The binder covered a largely hydrophobic helix at the start of its target, a DUF3304 domain-containing protein from Pseudomonas agarici, along with neighbouring strands and loops. It was a 74-residue minibinder that met this surface with two helices. All structures and binding outcomes described here were computed, not measured.

Target sequence: MTALKNRVYRLLQAISAVLLIATLAGCNGEEPDKGPASASISGYNHTEEYIHRFFVDESWGGNVRAYEGGGKFVCCINYPRQWRPDLTATVRWSTSASWNKPYTGTTWHEQVVPIEYYDKLGTRLNVHFLPDNKVRLLIWNGSAGSKGYRGPDAPVEPADWPKTLYLEDLK

Starting binder: GKSPKEIMNEILIIMMKIFIKETREVMKELKKELKKVAKTNPEEARELIEMLKTLENFKKKLKIQLKITEKRAQ

Co-folded model of the target and the binder:
């Protein structure tokens, strides 16, 4: 079971990488102004829980460890070239205790989340998972904390965050 | 020889074909596991179903992108 799940995860990452490269190879030399715009998905986890998986609409966003984010990009989500005030996406995500905490099982969450205003197209959809199950969605051309970014900064690990695996669950 | 873009497209075509095949094989294995746990572990069953949906969506994207890339290579 665990080996099969690891194989699925690695395969999804490999497919996402190939699709990102193939899409970029086709678009860099042309003026793509027809149809929806496309962005990679990047998760930011501002909580103490492990995010096993998340989705923005039907698009898989991967996993995100507690207090991590911005280092992974998953292909891809389409979004409208023209922002509108009622623009939303459905975010679904599963959480469990982080590796340094007792096991708590897996919980699924779902929320309809506005895609925040963008006045220009971006290459990333930054998905911020915040305390109290709040989620923000931002289109941008960079990471959290880059110049002009209107969303939260990158997650900050608490100073007292345990750095060791919680061994009781391994018995 | 071939330009870097031509070499890249050929590599991408091969990789996409391999990944479509691998996705089919992995989905077969996931369906077997789903049958084993469907009655006894509903959380595991949901997780496997979400993996299957995700793989199906990526397989569709791979097939579309493969056709696009093959046309560029001609």

## Variant 1: positions 19, 29 and 43

The first variant had leucine in place of Phe19, aspartate in place of Glu29 and lysine in place of Glu43. Phe19 had rested on target Ala14, Ile15 and Val18, Glu29 had touched target Leu4, and Glu43 had grazed target Thr106. Predicted binding was about the same, so the starting design remained the current lead. Leu19 covered the same hydrophobic patch, and Asp29 added a salt bridge to target Arg7.

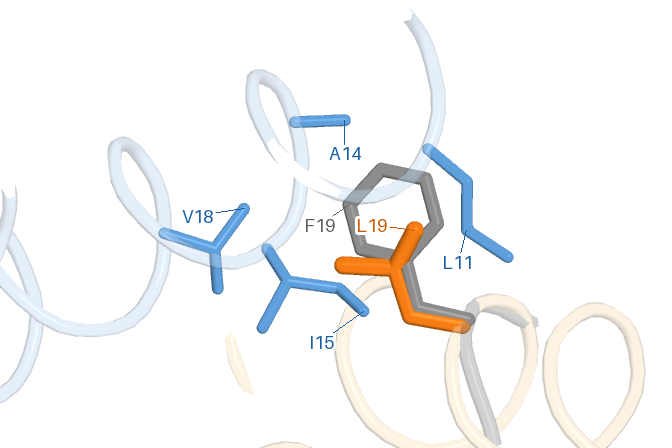
Leucine in place of Phe19 beside target Leu11, Ala14, Ile15 and Val18, with the old side chain gray, the new one orange and target residues blue. Each close-up shows one of several predicted models, with close polar atoms joined by dashes; the text counts only contacts that most of the models share.

## Variant 2: positions 23, 62 and 72

Serine went in place of Thr23, valine in place of Leu62 and isoleucine in place of Arg72. On the target, Thr23 had brushed Leu11 and Ile15, Leu62 had met Ile15 and Leu19, and Arg72 had touched Gly26. The variant was predicted to bind more weakly. Val62 and Ile72 kept those partners, but binder Phe19 lost target Ala14 and Val18, suggesting looser packing between the helices.

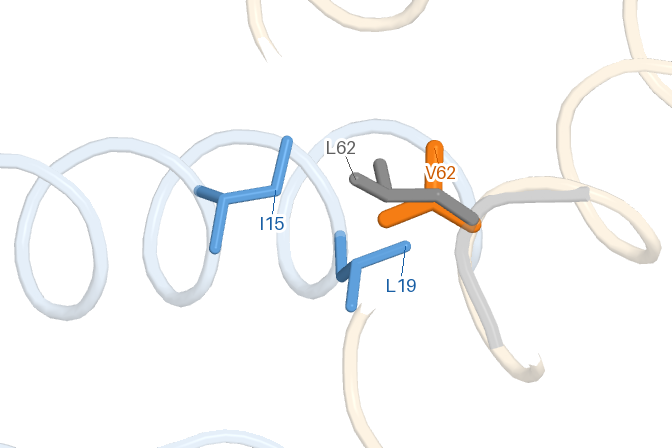
Valine in place of Leu62, with target Ile15 and Leu19.

## Variant 3: positions 29, 47 and 62

This variant carried glycine in place of Glu29, lysine in place of Glu47 and isoleucine in place of Leu62. Glu47 had formed salt bridges with target Lys5 and Arg53, while the other two had touched the target helix. Predicted binding was far weaker, and no reliable arrangement of the complex emerged. Charge repulsion at position 47 and a helix loosened by glycine were plausible causes, though there were no contacts to check.

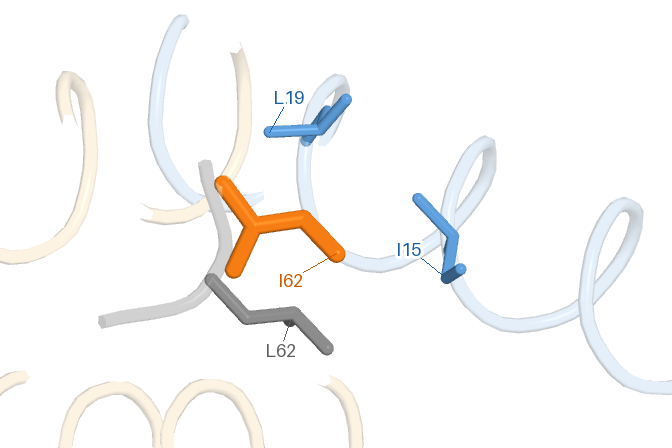
Isoleucine in place of Leu62, with target Ile15 and Leu19.

## Variant 4: positions 29, 47 and 61

Glycine in place of Glu29 returned, with aspartate in place of Glu47 and phenylalanine in place of Lys61. Besides the Glu29 and Glu47 contacts already described, Lys61 had touched target Leu19 and hydrogen-bonded to the backbone of target Cys76. The result was predicted to bind far more weakly. Asp47 retained the salt bridges, so lost charge was not the explanation. Gly29 and Phe61 only skimmed the target, which may have mattered more.

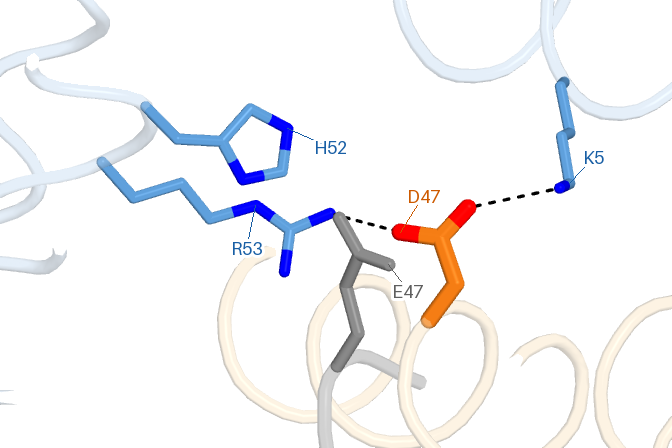
Aspartate in place of Glu47, with target Lys5, His52 and Arg53.

## Variant 5: positions 26, 47 and 65

The edits were glutamate in place of Val26, tyrosine in place of the salt-bridging Glu47 and tryptophan in place of Gln65. Val26 had lain against target Arg7 and Leu11, and Gln65 against target Leu19 and Ala22. Weaker binding was predicted. Glu26 paired with target Arg7 as binder Glu22 let go of it, and Trp65 also reached target Thr23. These additions apparently could not offset the salt bridges missing at Tyr47.

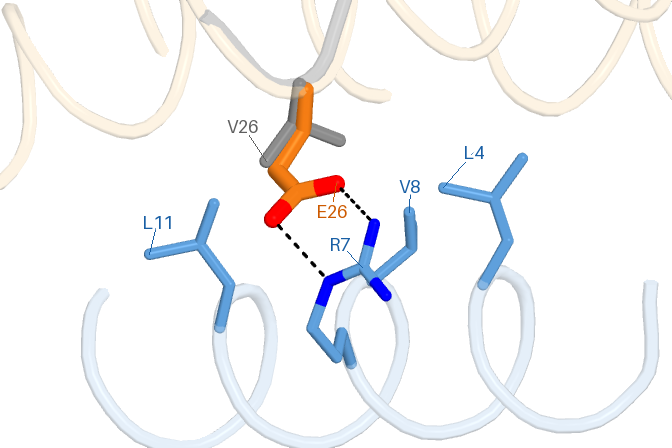
Glutamate in place of Val26, with target Leu4, Arg7, Val8 and Leu11 and the old binder overlaid on the new pose.

## Variant 6: positions 19, 30 and 46

Leucine in place of Phe19 was combined with glutamine in place of Leu30 and leucine in place of Arg46. On the target, Phe19 had covered the patch around Ile15, Leu30 had met Leu4 and Val8, and Arg46 had touched Trp108 near the like-charged Arg92. This design was predicted to bind more weakly. Leu19 had been tolerated earlier, so the likelier causes were polar Gln30 against hydrophobic partners or Leu46 losing touch with the target.

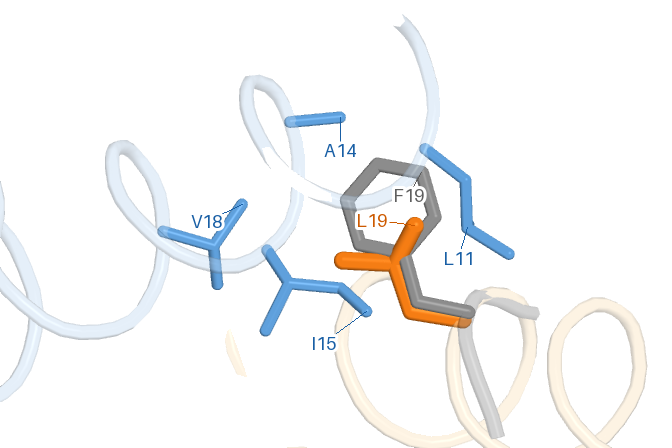
Leucine in place of Phe19, with target Leu11, Ala14, Ile15 and Val18.

## Variant 7: positions 26, 50 and 61

Here leucine stood in place of Val26, methionine in place of Glu50 and methionine in place of Lys61. On the target, Val26 had touched Arg7 and Leu11, Glu50 had paired with Arg92, and Lys61 had met Leu19 and Cys76. The variant was predicted to bind more tightly and became the current lead. Leu26 additionally reached target Val8, Met50 lay against target Phe55, Arg92 and Trp108, and Met61 stayed beside target Leu19 and Cys76. Together, the edits seemed to trade polar interactions for broader hydrophobic contact.

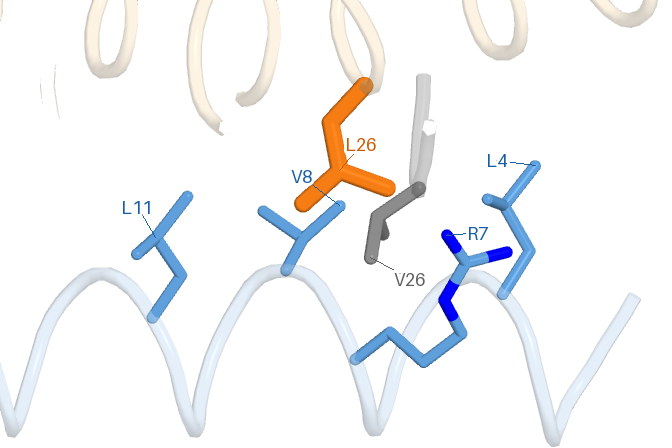
Leucine in place of Val26, with target Leu4, Arg7, Val8 and Leu11.

## Variant 8: positions 12, 22 and 44

The current lead received valine in place of Leu12, arginine in place of Glu22 and lysine in place of Glu44. On the target, Leu12 had touched Ile21 and Ala22, Glu22 had met Leu11, and Glu44 had lain by Met1 and paired with Lys5. Predicted binding became far weaker. Val12 lost target Ile21, and Lys44 lost the salt bridge. Turning two acids into bases probably suited this positively charged end of the target helix poorly.

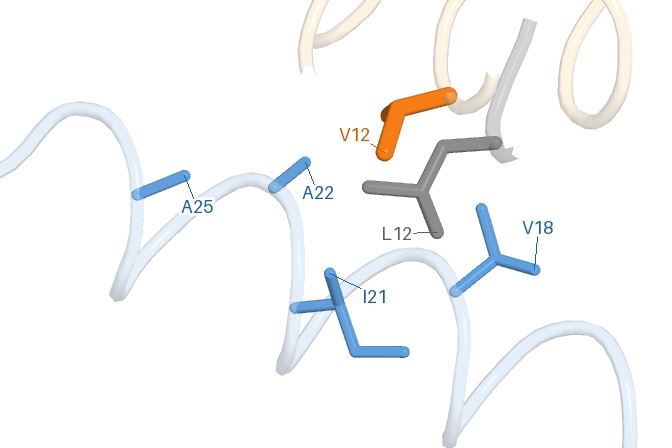
Valine in place of Leu12, with target Val18, Ile21, Ala22 and Ala25.

## Variant 9: positions 54, 58 and 65

This variant had asparagine in place of Thr54, glycine in place of Phe58 and threonine in place of Gln65. On the target, Thr54 had touched Leu12 and Phe55, Phe58 had covered Leu12 and Ile15, and Gln65 had met Leu19 and Ala22. It was predicted to bind far more tightly and took over as the current lead.

Asn54 hydrogen-bonded to the backbone of target Trp60 and Cys75, and binder Glu43 and Glu44 gained salt bridges to target Arg53. Gly58 made little contact, and Thr65 kept only target Leu19. Removing the bulky ring may have let the second helix settle closer, where an amide could satisfy backbone groups, but no edit was tested alone.

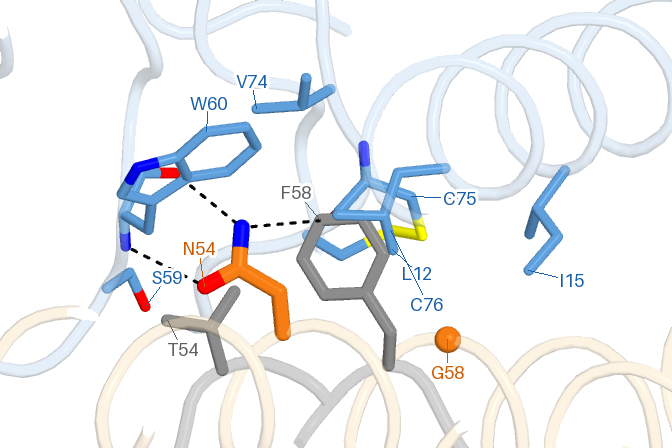
Asparagine in place of Thr54 and glycine in place of Phe58, with target Leu12, Ile15, Ser59, Trp60 and Val74 to Cys76.

## Variant 10: positions 55, 61 and 71

Methionine went in place of Leu55, isoleucine in place of Met61 and asparagine in place of Lys71. Leu55 had touched target Leu12, Met61 had met target Leu19 and Ser38, and Lys71 had no lasting partner. Predicted binding hardly changed, and the current lead stayed. Met55 and Ile61 still covered target Leu12 and Leu19, respectively, suggesting some freedom in hydrophobic shape.

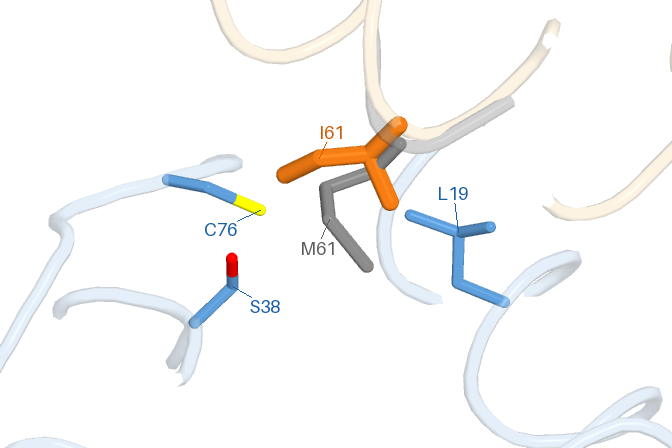
Isoleucine in place of Met61, with target Leu19, Ser38 and Cys76.

## Variant 11: positions 28, 33 and 50

The edits were arginine in place of Lys28, histidine in place of Glu33 and serine in place of Met50. Lys28 had no steady partner, Glu33 had touched target Met1 and Leu4, and Met50 now lay against target Phe55, Glu58 and Trp60. The variant was predicted to bind about as tightly and was not carried forward. Ser50 kept the aromatic neighbours and hydrogen-bonded to the backbone of target Glu58, perhaps compensating for its smaller size.

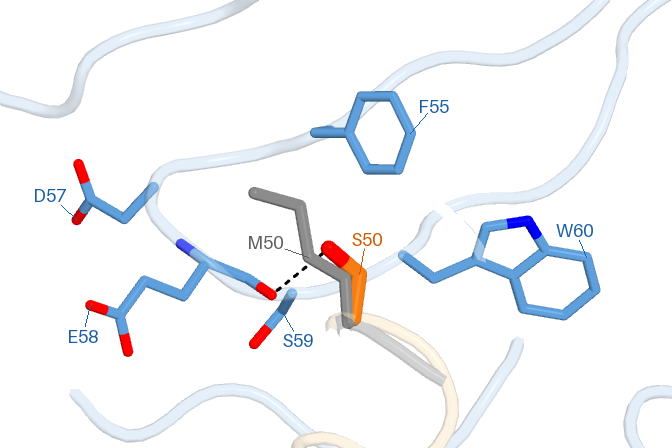
Serine in place of Met50, with target Phe55 and Asp57 to Trp60.

## Variant 12: positions 29, 47 and 72

Threonine was put in place of Glu29, arginine in place of Glu47 and lysine in place of Arg72. On the target, Glu29 had paired with Arg7, and Arg72 had skimmed Ala25 and Gly26. Glu47 had bridged target Lys5 and Arg53 and hydrogen-bonded to target Trp60. Far weaker binding was predicted. Thr29 lost its salt bridge, and Arg47 brought positive charge close to target Lys5 and Arg53, probably replacing attraction with repulsion.

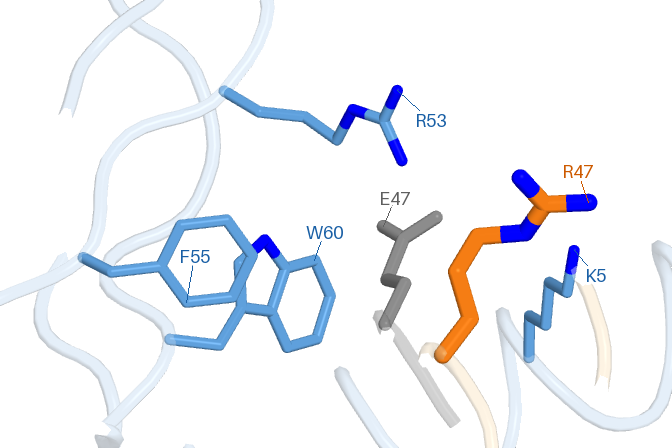
Arginine in place of Glu47, with target Lys5, Arg53, Phe55 and Trp60.

## Variant 13: positions 44, 53 and 54

This design had tyrosine in place of Glu44, glutamine in place of Lys53 and methionine in place of Asn54. On the target, Glu44 had paired with Lys5 and Arg53, Lys53 of the binder had touched Glu58, and Asn54 had bonded to the Trp60 and Cys75 backbone. It was predicted to bind far more weakly. The binder shifted, leaving Tyr44 on target Met1 and Met54 on target Tyr9 and Leu12. The lost polar interactions had probably helped position the second helix.

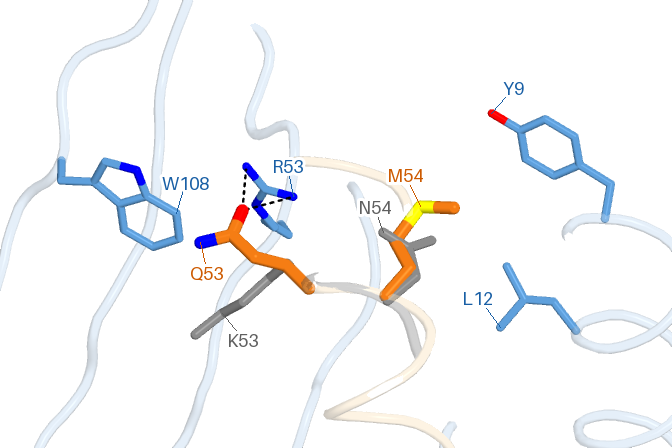
Methionine in place of Asn54 and glutamine in place of Lys53, with target Tyr9, Leu12, Arg53 and Trp108 and the old binder overlaid on the new pose.

## Variant 14: positions 33, 43 and 58

Arginine went in place of both Glu33 and Glu43, and alanine in place of Gly58. On the target, Glu33 had touched Met1 and Leu4, Glu43 had engaged Arg53 and Trp108, and Gly58 had grazed Ile15 and Cys75. Binding was predicted to be far weaker. Ala58 made firmer contact, but Arg43 only brushed target Trp108, and binder Glu44 lost its salt bridges. Positive charge at position 43, tolerated in variant 1, may have become costly once that position faced target Arg53.

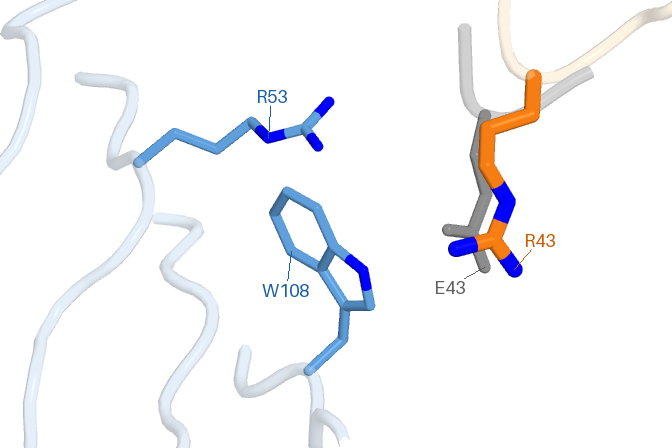
Arginine in place of Glu43, with target Arg53 and Trp108.

## Variant 15: positions 23, 43 and 57

The variant carried alanine in place of Thr23, asparagine in place of Glu43 and histidine in place of Asn57. On the target, Thr23 had brushed Leu11 and Ile15, Glu43 had held Arg53 and Trp108, and Asn57 had bonded to the Cys76 backbone. It was predicted to bind far more weakly. His57 found hydrogen bonds to target Ser38 and Asn78, but Asn43 disengaged, and binder Glu44 and Glu47 lost contacts too. The acidic cluster appeared to work as a unit.

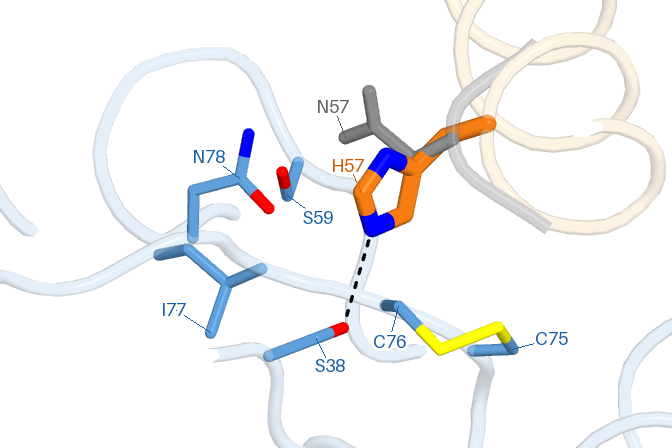
Histidine in place of Asn57, with target Ser38, Ser59 and Cys75 to Asn78.

## Variant 16: positions 12, 46 and 55

Glutamine stood in place of Leu12, lysine in place of Arg46 and methionine in place of Leu55. Leu12 had touched target Ile21 and Ala22, Arg46 had met target Phe55, and Leu55 had rested on target Leu12. Predicted binding was essentially unchanged, so the current lead was kept. Gln12 made only light contact, Lys46 had none that lasted, and Met55 moved to target Val8. The original contacts were apparently dispensable.

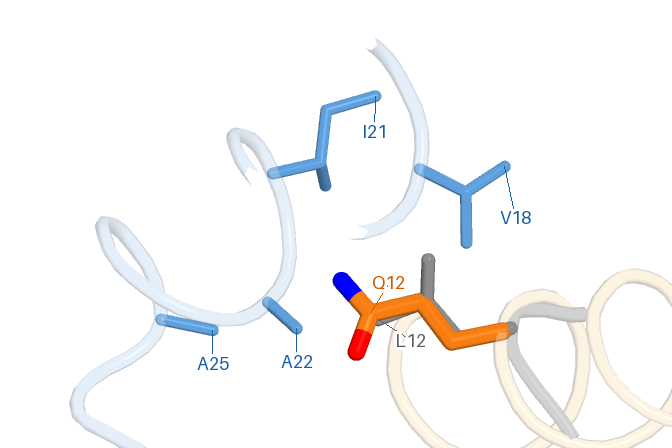
Glutamine in place of Leu12, with target Val18, Ile21, Ala22 and Ala25.

## What the predictions favored

The best design was variant 9, which carried Leu26, Met50, Asn54, Gly58, Met61 and Thr65. It had a confidently modelled interface and was predicted to bind far more tightly than the start.

Final binder: GKSPKEIMNEILIIMMKIFIKETRELMKELKKELKKVAKTNPEEARELIMMLKNLENGKKMLKITLKITEKRAQ

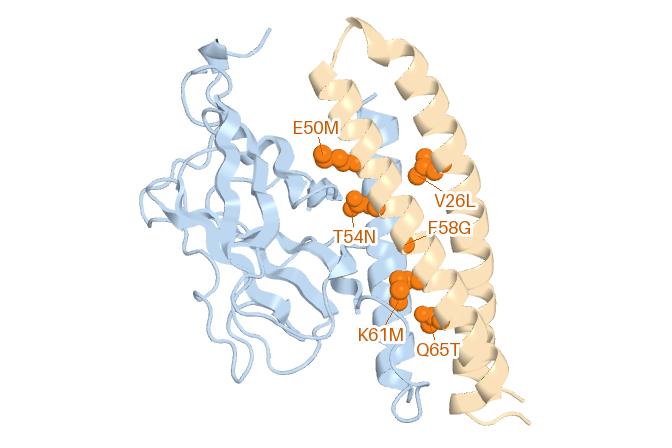
The whole final complex, with the target pale blue, the binder pale orange and side chains that differ from the start as orange spheres.

Because edits came in groups, the preferences at single positions remained inferences. Along the target helix, the predictions favored hydrophobic side chains at binder positions 19, 26, 30, 55, 61 and 62, with some latitude at 19, 55 and 61. Facing target Lys5 and Arg53, they favored glutamates at binder positions 43, 44 and 47, and an acid at 29 suited target Arg7. Beside the backbone of target Trp60, Cys75 and Cys76, they favored binder Asn54 and Asn57, accompanied by a small residue at 58.

Binder positions 12, 28, 46, 50 and 71 tolerated some change. The predictions argued against glycine at 29, against a hydrophobic replacement for Asn54 and, most consistently, against neutralizing or reversing the acidic cluster once it had engaged the target.